# Fitting a minibinder to a clostridial HMA domain

The target is an HMA domain-containing protein from Clostridia, and the sequence here may be just one domain of it.

Target sequence: MSSEFRSWRVGGLDSNASRDHLQNSLQEMRSVNDVKVNISERAVSFSFNPEVVSENFIKHTINTLGYSVQENLTKE

Starting binder, 76 residues: MSEAEVRRRFRRLERRLERLRRRIERSGKSARALGFDVESVLAQIERLIKRGVSAETVFDNFEIFLRHLEKFLARR

Predicted structure:
Amino acid sequence: MSSEFRSWRVGGLDSNASRDHLQNSLQEMRSVNDVKVNISERAVSFSFNPEVVSENFIKHTINTLGYSVQENLTKE
Amino acid sequence: MSEAEVRRRFRRLERRLERLRRRIERSGKSARALGFDVESVLAQIERLIKRGVSAETVFDNFEIFLRHLEKFLARR
Repeated sequence: MSSEFRSWRVGGLDSNASRDHLQNSLQEMRSVNDVKVNISERAVSFSFNPEVVSENFIKHTINTLGYSVQENLTKE
Repeated sequence: MSEAEVRRRFRRLERRLERLRRRIERSGKSARALGFDVESVLAQIERLIKRGVSAETVFDNFEIFLRHLEKFLARR
């Protein structure tokens, strides 16, 4: 089983409502897990299976929700 | 999910993608800028299913993305 982790800075995270909206929307995706949205850092993190869903697909979903992926914060 | 059911969902999704492409073109927006390309989406779905990813999982994720895209296009 394959699993990768990403953490991204995201524009548009400016309220508890935006945090909940982004978190709930990503949590409904299959093979996307451990979604955490941090308002004070304006960041989202998650794990995913790259054989099922691509990083770019998740990024496009975030964009269609009205947010912008800005900076890759993922640490090696 | 049966092969017949997979074919039915695939054809239904194909029609939905074509309707969305036309909506994007009528709106004056670029499908490429939204990360939307009908042929690429269909090819990705076929690759994932042939690779052995659950068809239900593949269709569920793409339908989630399309629902959000439809909502995005409905905004002013």

The site spans two target helices and their neighbouring loops. It offers nonpolar side chains (Met29, Val52, Phe57, Leu65) alongside charged ones (Glu28, Arg30). The starting binder meets it mainly through its fourth helix.

All structures and outcomes here are computed, not measured, and real binding may differ. Each candidate makes several swaps in the binder and is compared with the baseline, the best design so far.

## Candidate 1

Does changing leucine 34 to valine, leucine 48 to tyrosine and arginine 51 to asparagine weaken or strengthen binding?

Result: It greatly weakens predicted binding, so the baseline stays. The original residues only graze the target, at His60, Glu51 and Val52. The candidate has no reliable pose, and such faint contacts don't explain why.

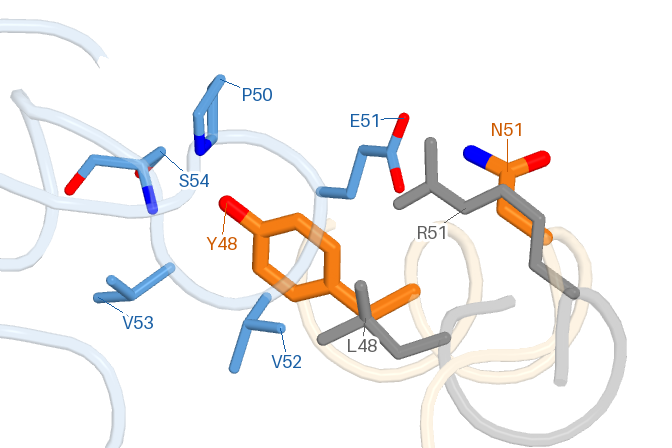
Leucine 48 to tyrosine and arginine 51 to asparagine near target Glu51 and Val52, with old side chains gray, new ones orange and target residues blue. Here and below, any dashes link polar atoms that lie close in one sampled model; the text goes by what most predictions agree on, which may be fewer bonds.

## Candidate 2

Which way does affinity move with glycine 35 to threonine, aspartate 60 to valine and asparagine 61 to glutamine?

Result: Sharply downward in the prediction, and the swaps are dropped. In the baseline, binder Asp60 forms a salt bridge with target Arg30, while binder Asn61 hydrogen-bonds to that arginine's backbone. Valine has no charge and glutamine is longer than asparagine, which may explain why no convincing pose emerges.

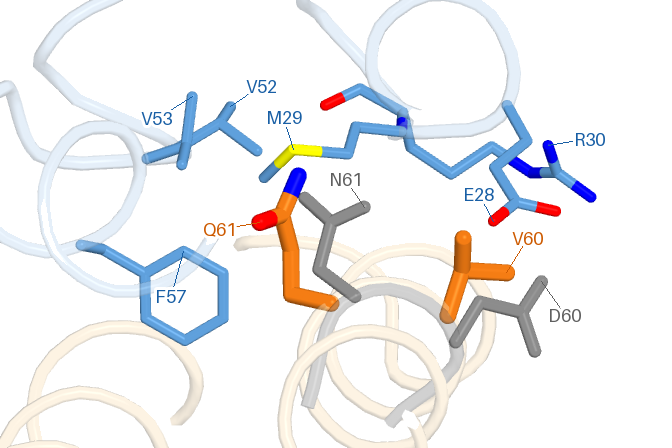
Aspartate 60 to valine and asparagine 61 to glutamine, overlaid on the earlier pose near target Arg30 and Phe57.

## Candidate 3

What's the verdict on isoleucine 24 to valine, alanine 33 to leucine and glutamine 44 to aspartate?

Result: Very favourable, with much stronger predicted binding. This becomes the baseline. Binder Gln44 only brushed target Ser54, whereas Asp44 hydrogen-bonds to both Ser54 and Asn56. Nearby, binder Ser40 and Val41 engage target Asn56 and Phe57. Positions 24 and 33 make no lasting contact, so aspartate is the likeliest contributor, though it isn't tested alone.

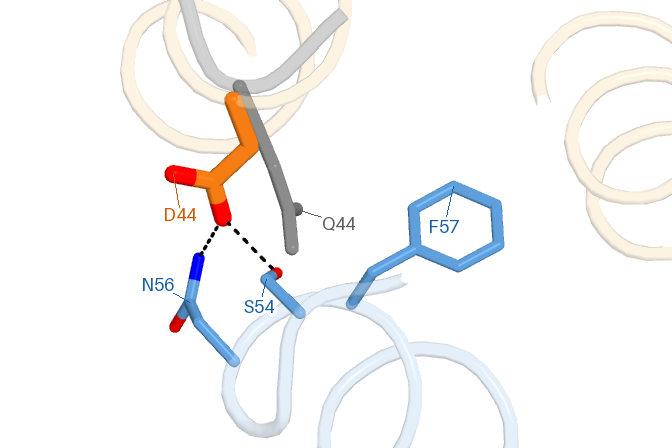
Glutamine 44 to aspartate beside target Ser54, Asn56 and Phe57, with the old binder overlaid on the new pose.

## Candidate 4

Is binding weakened or strengthened by serine 30 to alanine, histidine 68 to isoleucine and lysine 71 to arginine?

Result: Greatly weakened, as modelled, so the baseline holds. Binder Ile68 keeps histidine's contact with target Leu65 but cannot replace its hydrogen bond to Glu28. Binder Arg71 gains a salt bridge to that glutamate, while Arg51 loses one to target Glu51. These trades don't clearly explain so large a drop.

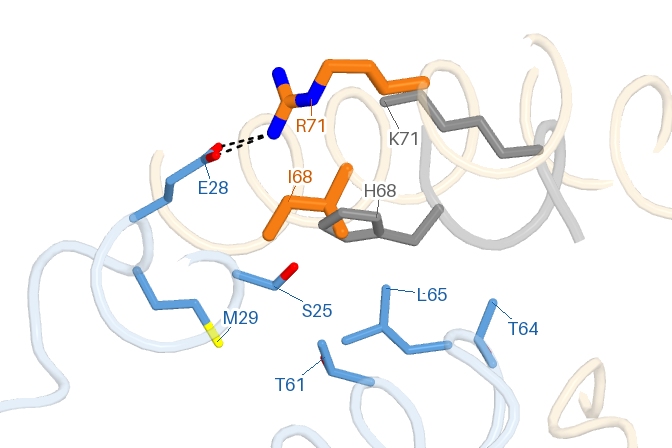
Histidine 68 to isoleucine and lysine 71 to arginine near target Glu28 and Leu65.

## Candidate 5

Where does affinity go with aspartate 44 to asparagine, arginine 51 to lysine and leucine 69 to valine?

Result: Predicted affinity falls steeply, and nothing is kept. Although similar in shape to aspartate, binder Asn44 loses the hydrogen bonds to target Ser54 and Asn56. Binder Lys51 also lacks arginine's salt bridge to target Glu51, so either loss could matter.

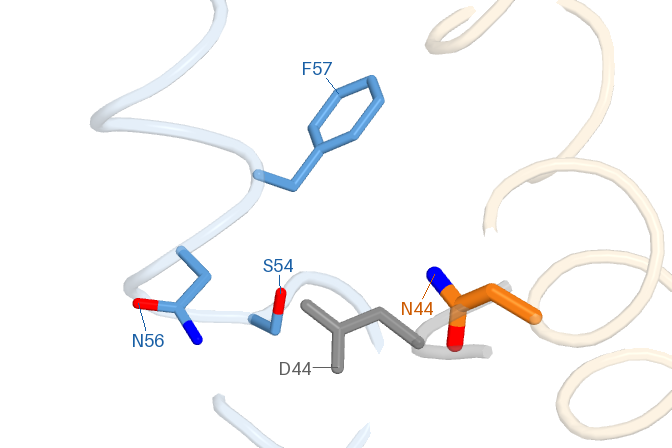
Aspartate 44 to asparagine beside target Ser54, Asn56 and Phe57.

## Candidate 6

What's the verdict on aspartate 44 to asparagine, this time with leucine 69 to tyrosine and arginine 75 to lysine?

Result: Very unfavourable for predicted binding, leaving the baseline unchanged. Binder Tyr69 still rests on target Thr64, but Asn44 again disengages, and binder Ser40 and Val41 lose contacts too. The repeat suggests asparagine suits this spot poorly, perhaps because its amide replaces a hydrogen-bond acceptor with a donor.

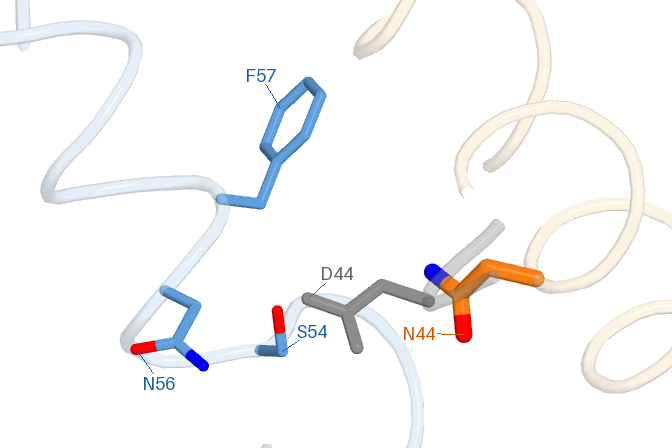
Aspartate 44 to asparagine, with target Ser54, Asn56 and Phe57 drawn.

## Candidate 7

Does changing valine 41 to histidine, valine 53 to arginine and arginine 67 to asparagine weaken or strengthen binding?

Result: It weakens computed binding greatly, and the baseline stands. Each swap gives something up. Binder His41 keeps target His60 but loses Phe57, binder Arg53 leaves target Glu51 and Val52, and binder Asn67 lacks the salt bridge to target Glu28. The cost may be shared.

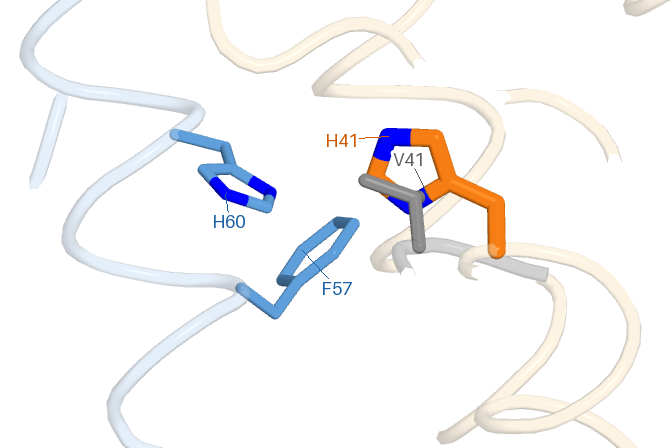
Valine 41 to histidine beside target Phe57 and His60.

## Candidate 8

Which way does affinity move with phenylalanine 36 to threonine, isoleucine 49 to leucine and isoleucine 64 to leucine?

Result: Upward in the prediction, making this the baseline. Binder Leu64 lies against target Glu28 and Met29, as isoleucine did. Thr36 gives up phenylalanine's contact with target His60, but binder Asp37 now hydrogen-bonds there, and Leu33 reaches target Asn63. The smaller threonine may let this loop settle differently. Binder Arg67 and His68 lose their polar links to target Glu28, so those look dispensable.

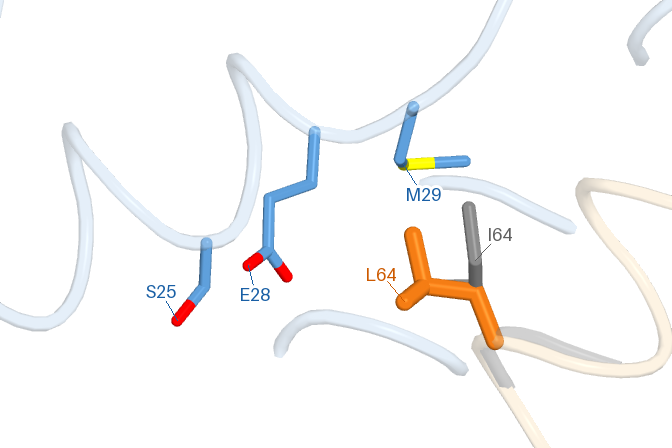
Isoleucine 64 to leucine near target Ser25, Glu28 and Met29.

## Candidate 9

What's the verdict on arginine 21 to phenylalanine, leucine 48 to proline and threonine 57 to leucine?

Result: Favourable. Predicted binding improves, and the swaps join the baseline. Binder Leu57 touches target Arg30 and Val52, as threonine did, but may better suit valine and arginine's nonpolar stem. Pro48 retains only target Val52 among leucine's partners, and Phe21 makes no steady contact. Elsewhere, binder Asp37 releases target His60, the Leu33 backbone hydrogen-bonds to target Asn63, and Leu34 settles against target Asn63 and Ser68. No single swap can take the credit.

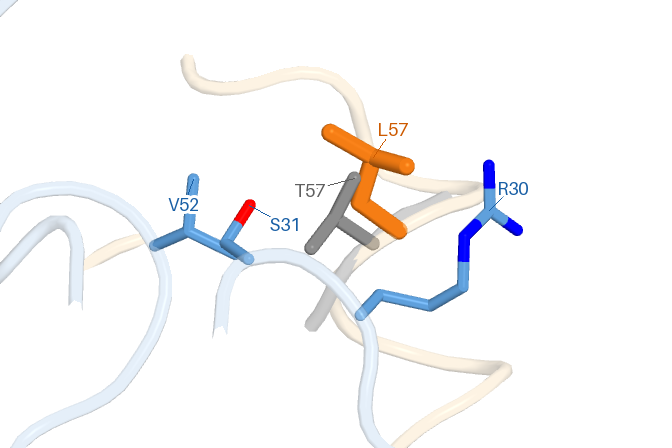
Threonine 57 to leucine near target Arg30, Ser31 and Val52.

## Candidate 10

Is binding weakened or strengthened by aspartate 44 to serine, isoleucine 45 to valine and phenylalanine 72 to methionine?

Result: Neither. Predicted binding is about steady, so the baseline stays. Binder Asp44 now hydrogen-bonds to target Ser54 and the Phe57 backbone. Ser44 holds Ser54 through its own backbone and, like Val45, sits against target Phe57. A negative charge at 44 therefore seems optional in this setting.

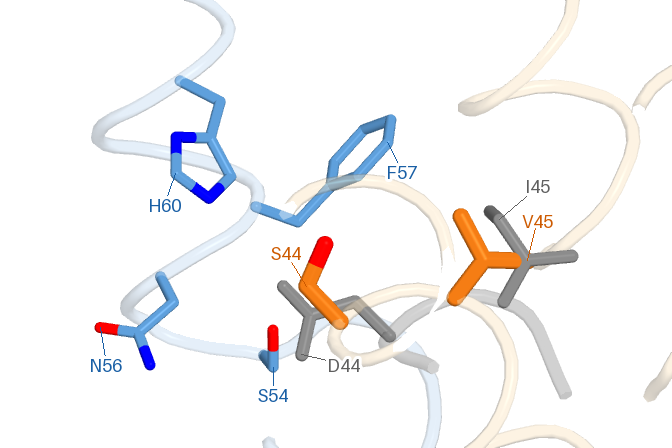
Aspartate 44 to serine and isoleucine 45 to valine near target Ser54, Asn56 and Phe57.

## Candidate 11

Where does affinity go with aspartate 44 to threonine, valine 53 to glutamate and asparagine 61 to tryptophan?

Result: Far downward in the model, with no trustworthy pose, and the swaps are discarded. Bulky tryptophan may not fit where binder Asn61 bonds to the target's Arg30 backbone. Glutamate also puts a negative charge where binder Val53 touched target Glu51, inviting repulsion. Threonine's part is unclear.

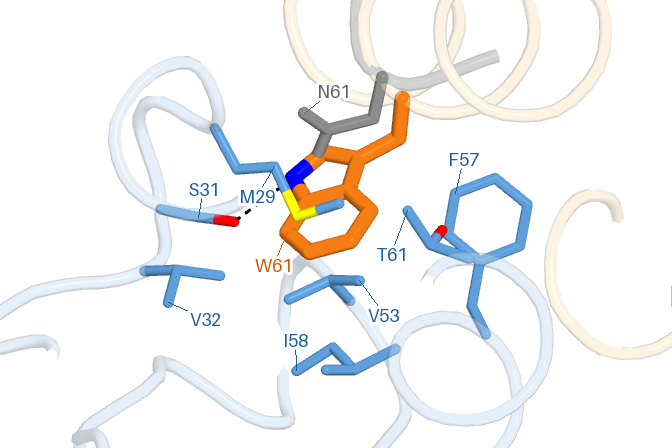
Asparagine 61 to tryptophan near target Met29, Phe57 and Thr61.

## Candidate 12

What's the verdict on valine 58 to arginine, leucine 64 to methionine and histidine 68 to valine?

Result: Very unfavourable, with much weaker predicted binding, so the baseline remains. Binder Arg58 gains a hydrogen bond to the target's Glu51 backbone, Met64 reaches target Ser25 and Thr61, and Val68 adds target Thr64. However, binder Leu33 and Leu34 release target Asn63, which may outweigh those gains.

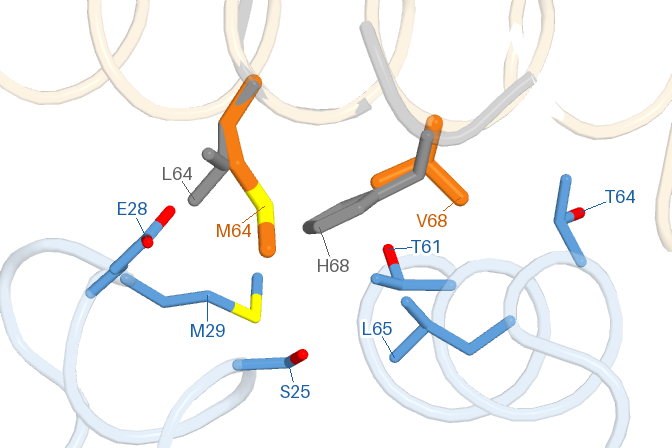
Leucine 64 to methionine and histidine 68 to valine near target Met29, Thr61 and Leu65.

## Candidate 13

Does changing leucine 33 to tyrosine, valine 53 to asparagine and phenylalanine 72 to leucine weaken or strengthen binding?

Result: It weakens predicted binding, and the baseline holds. Binder Tyr33 loses leucine's hold on target Asn63 and Thr64, while polar Asn53 leaves target Glu51 and Val52. Binder Leu72 sits more firmly on target Thr64, apparently without compensating.

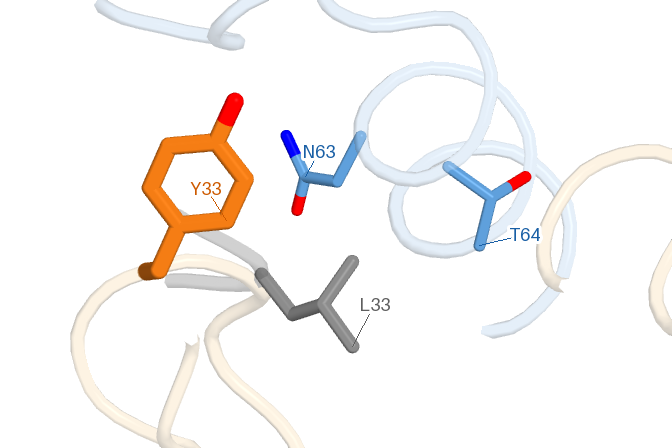
Leucine 33 to tyrosine near target Asn63 and Thr64.

## Candidate 14

Which way does affinity move with threonine 36 to asparagine, leucine 57 to alanine and aspartate 60 to lysine?

Result: Downward, by the prediction, so none is kept. In this baseline, binder Thr36 hydrogen-bonds to target His60 and Asn63, but Asn36 does not. Little Ala57 no longer reaches target Val52. Binder Lys60 replaces the salt bridge to target Arg30 with a like charge. All are plausible costs.

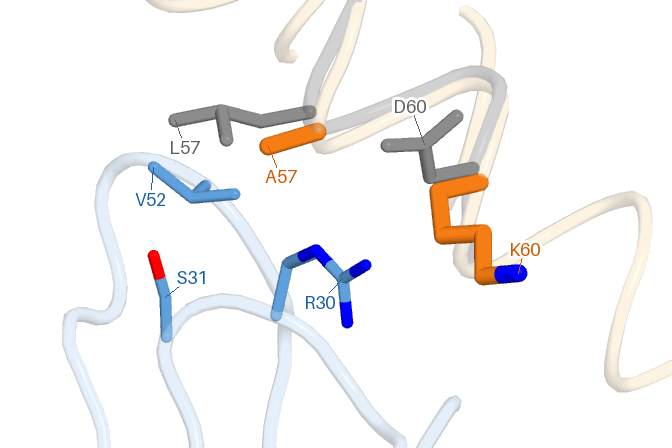
Leucine 57 to alanine and aspartate 60 to lysine near target Arg30 and Val52.

## Candidate 15

What's the verdict on isoleucine 45 to valine, phenylalanine 62 to tyrosine and arginine 75 to methionine?

Result: Very unfavourable in the prediction, and the baseline stays. Binder Met75 cannot make arginine's hydrogen bond to the target's Thr64 backbone. Val45 and Tyr62 only skim target Phe57. Since candidate 10 tolerates Val45, suspicion falls more on the other swaps.

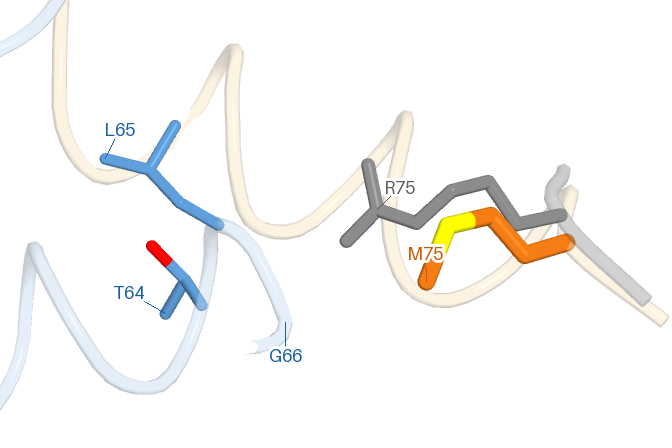
Arginine 75 to methionine near target Thr64, Leu65 and Gly66.

## Candidate 16

Is binding weakened or strengthened by leucine 33 to serine, phenylalanine 62 to valine and leucine 69 to histidine?

Result: Predicted binding is greatly weakened, and the swaps are dropped. Binder Val62 meets target Phe57 and His69 hydrogen-bonds to target Thr64. But Ser33 loses target Asn63 and Thr64, and neighbouring Leu34 detaches too, as it did with Tyr33. Leucine at 33 may help seat this stretch.

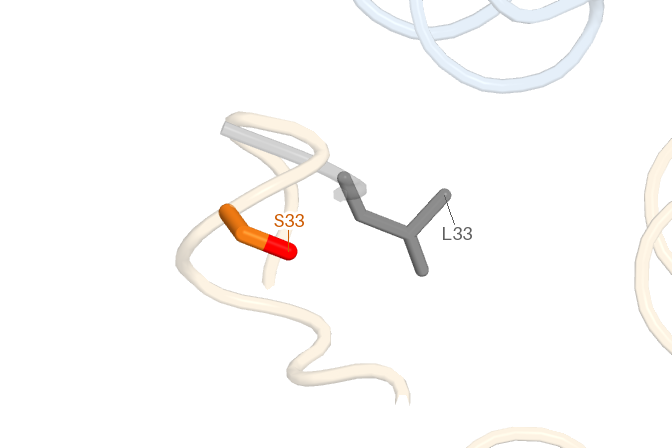
Leucine 33 to serine, with the old binder overlaid on the new pose and no target residue close enough to draw.

## What this target wants

The best design is candidate 9, which carries the swaps from candidates 3 and 8 as well as its own. It has a confidently modelled interface and is predicted to bind far better than the start.

Final sequence: MSEAEVRRRFRRLERRLERLFRRVERSGKSARLLGTDVESVLADIERPLKRGVSAELVFDNFELFLRHLEKFLARR

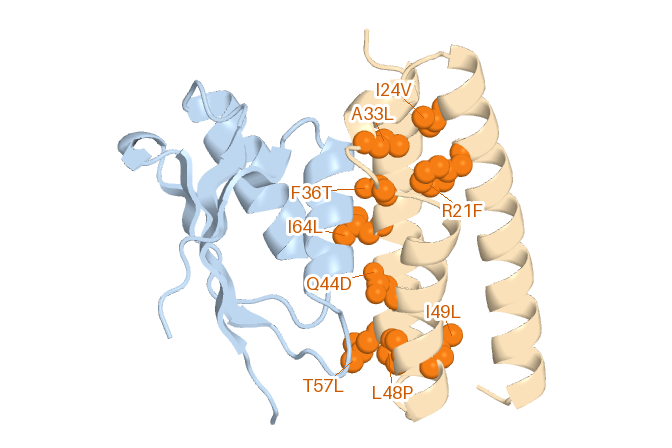
The final complex, with the target pale blue, the binder pale orange and side chains that differ from the start as orange spheres.

The predictions favour a nonpolar centre. Binder Phe65, never swapped, lies against target Phe57, His60, Thr61 and Thr64, with Ile45 also on Phe57 and Leu64 on target Met29. Binder Pro48, Val53 and Leu57 cover target Val52, while Leu33 and Leu34 hold the edge around target Asn63.

Around that centre, they favour well-matched polar groups: binder Asp60 and Asn61 at target Arg30, aspartate or serine at 44 near target Ser54, Thr36 at target His60 and Asn63, and Arg75 at the target's Thr64 backbone.

They disfavour designs with asparagine at binder position 44, polar or charged residues at 53, no acid at 60, larger side chains at 61, or tyrosine or serine at 33. Because the swaps come in groups, each preference is an inference.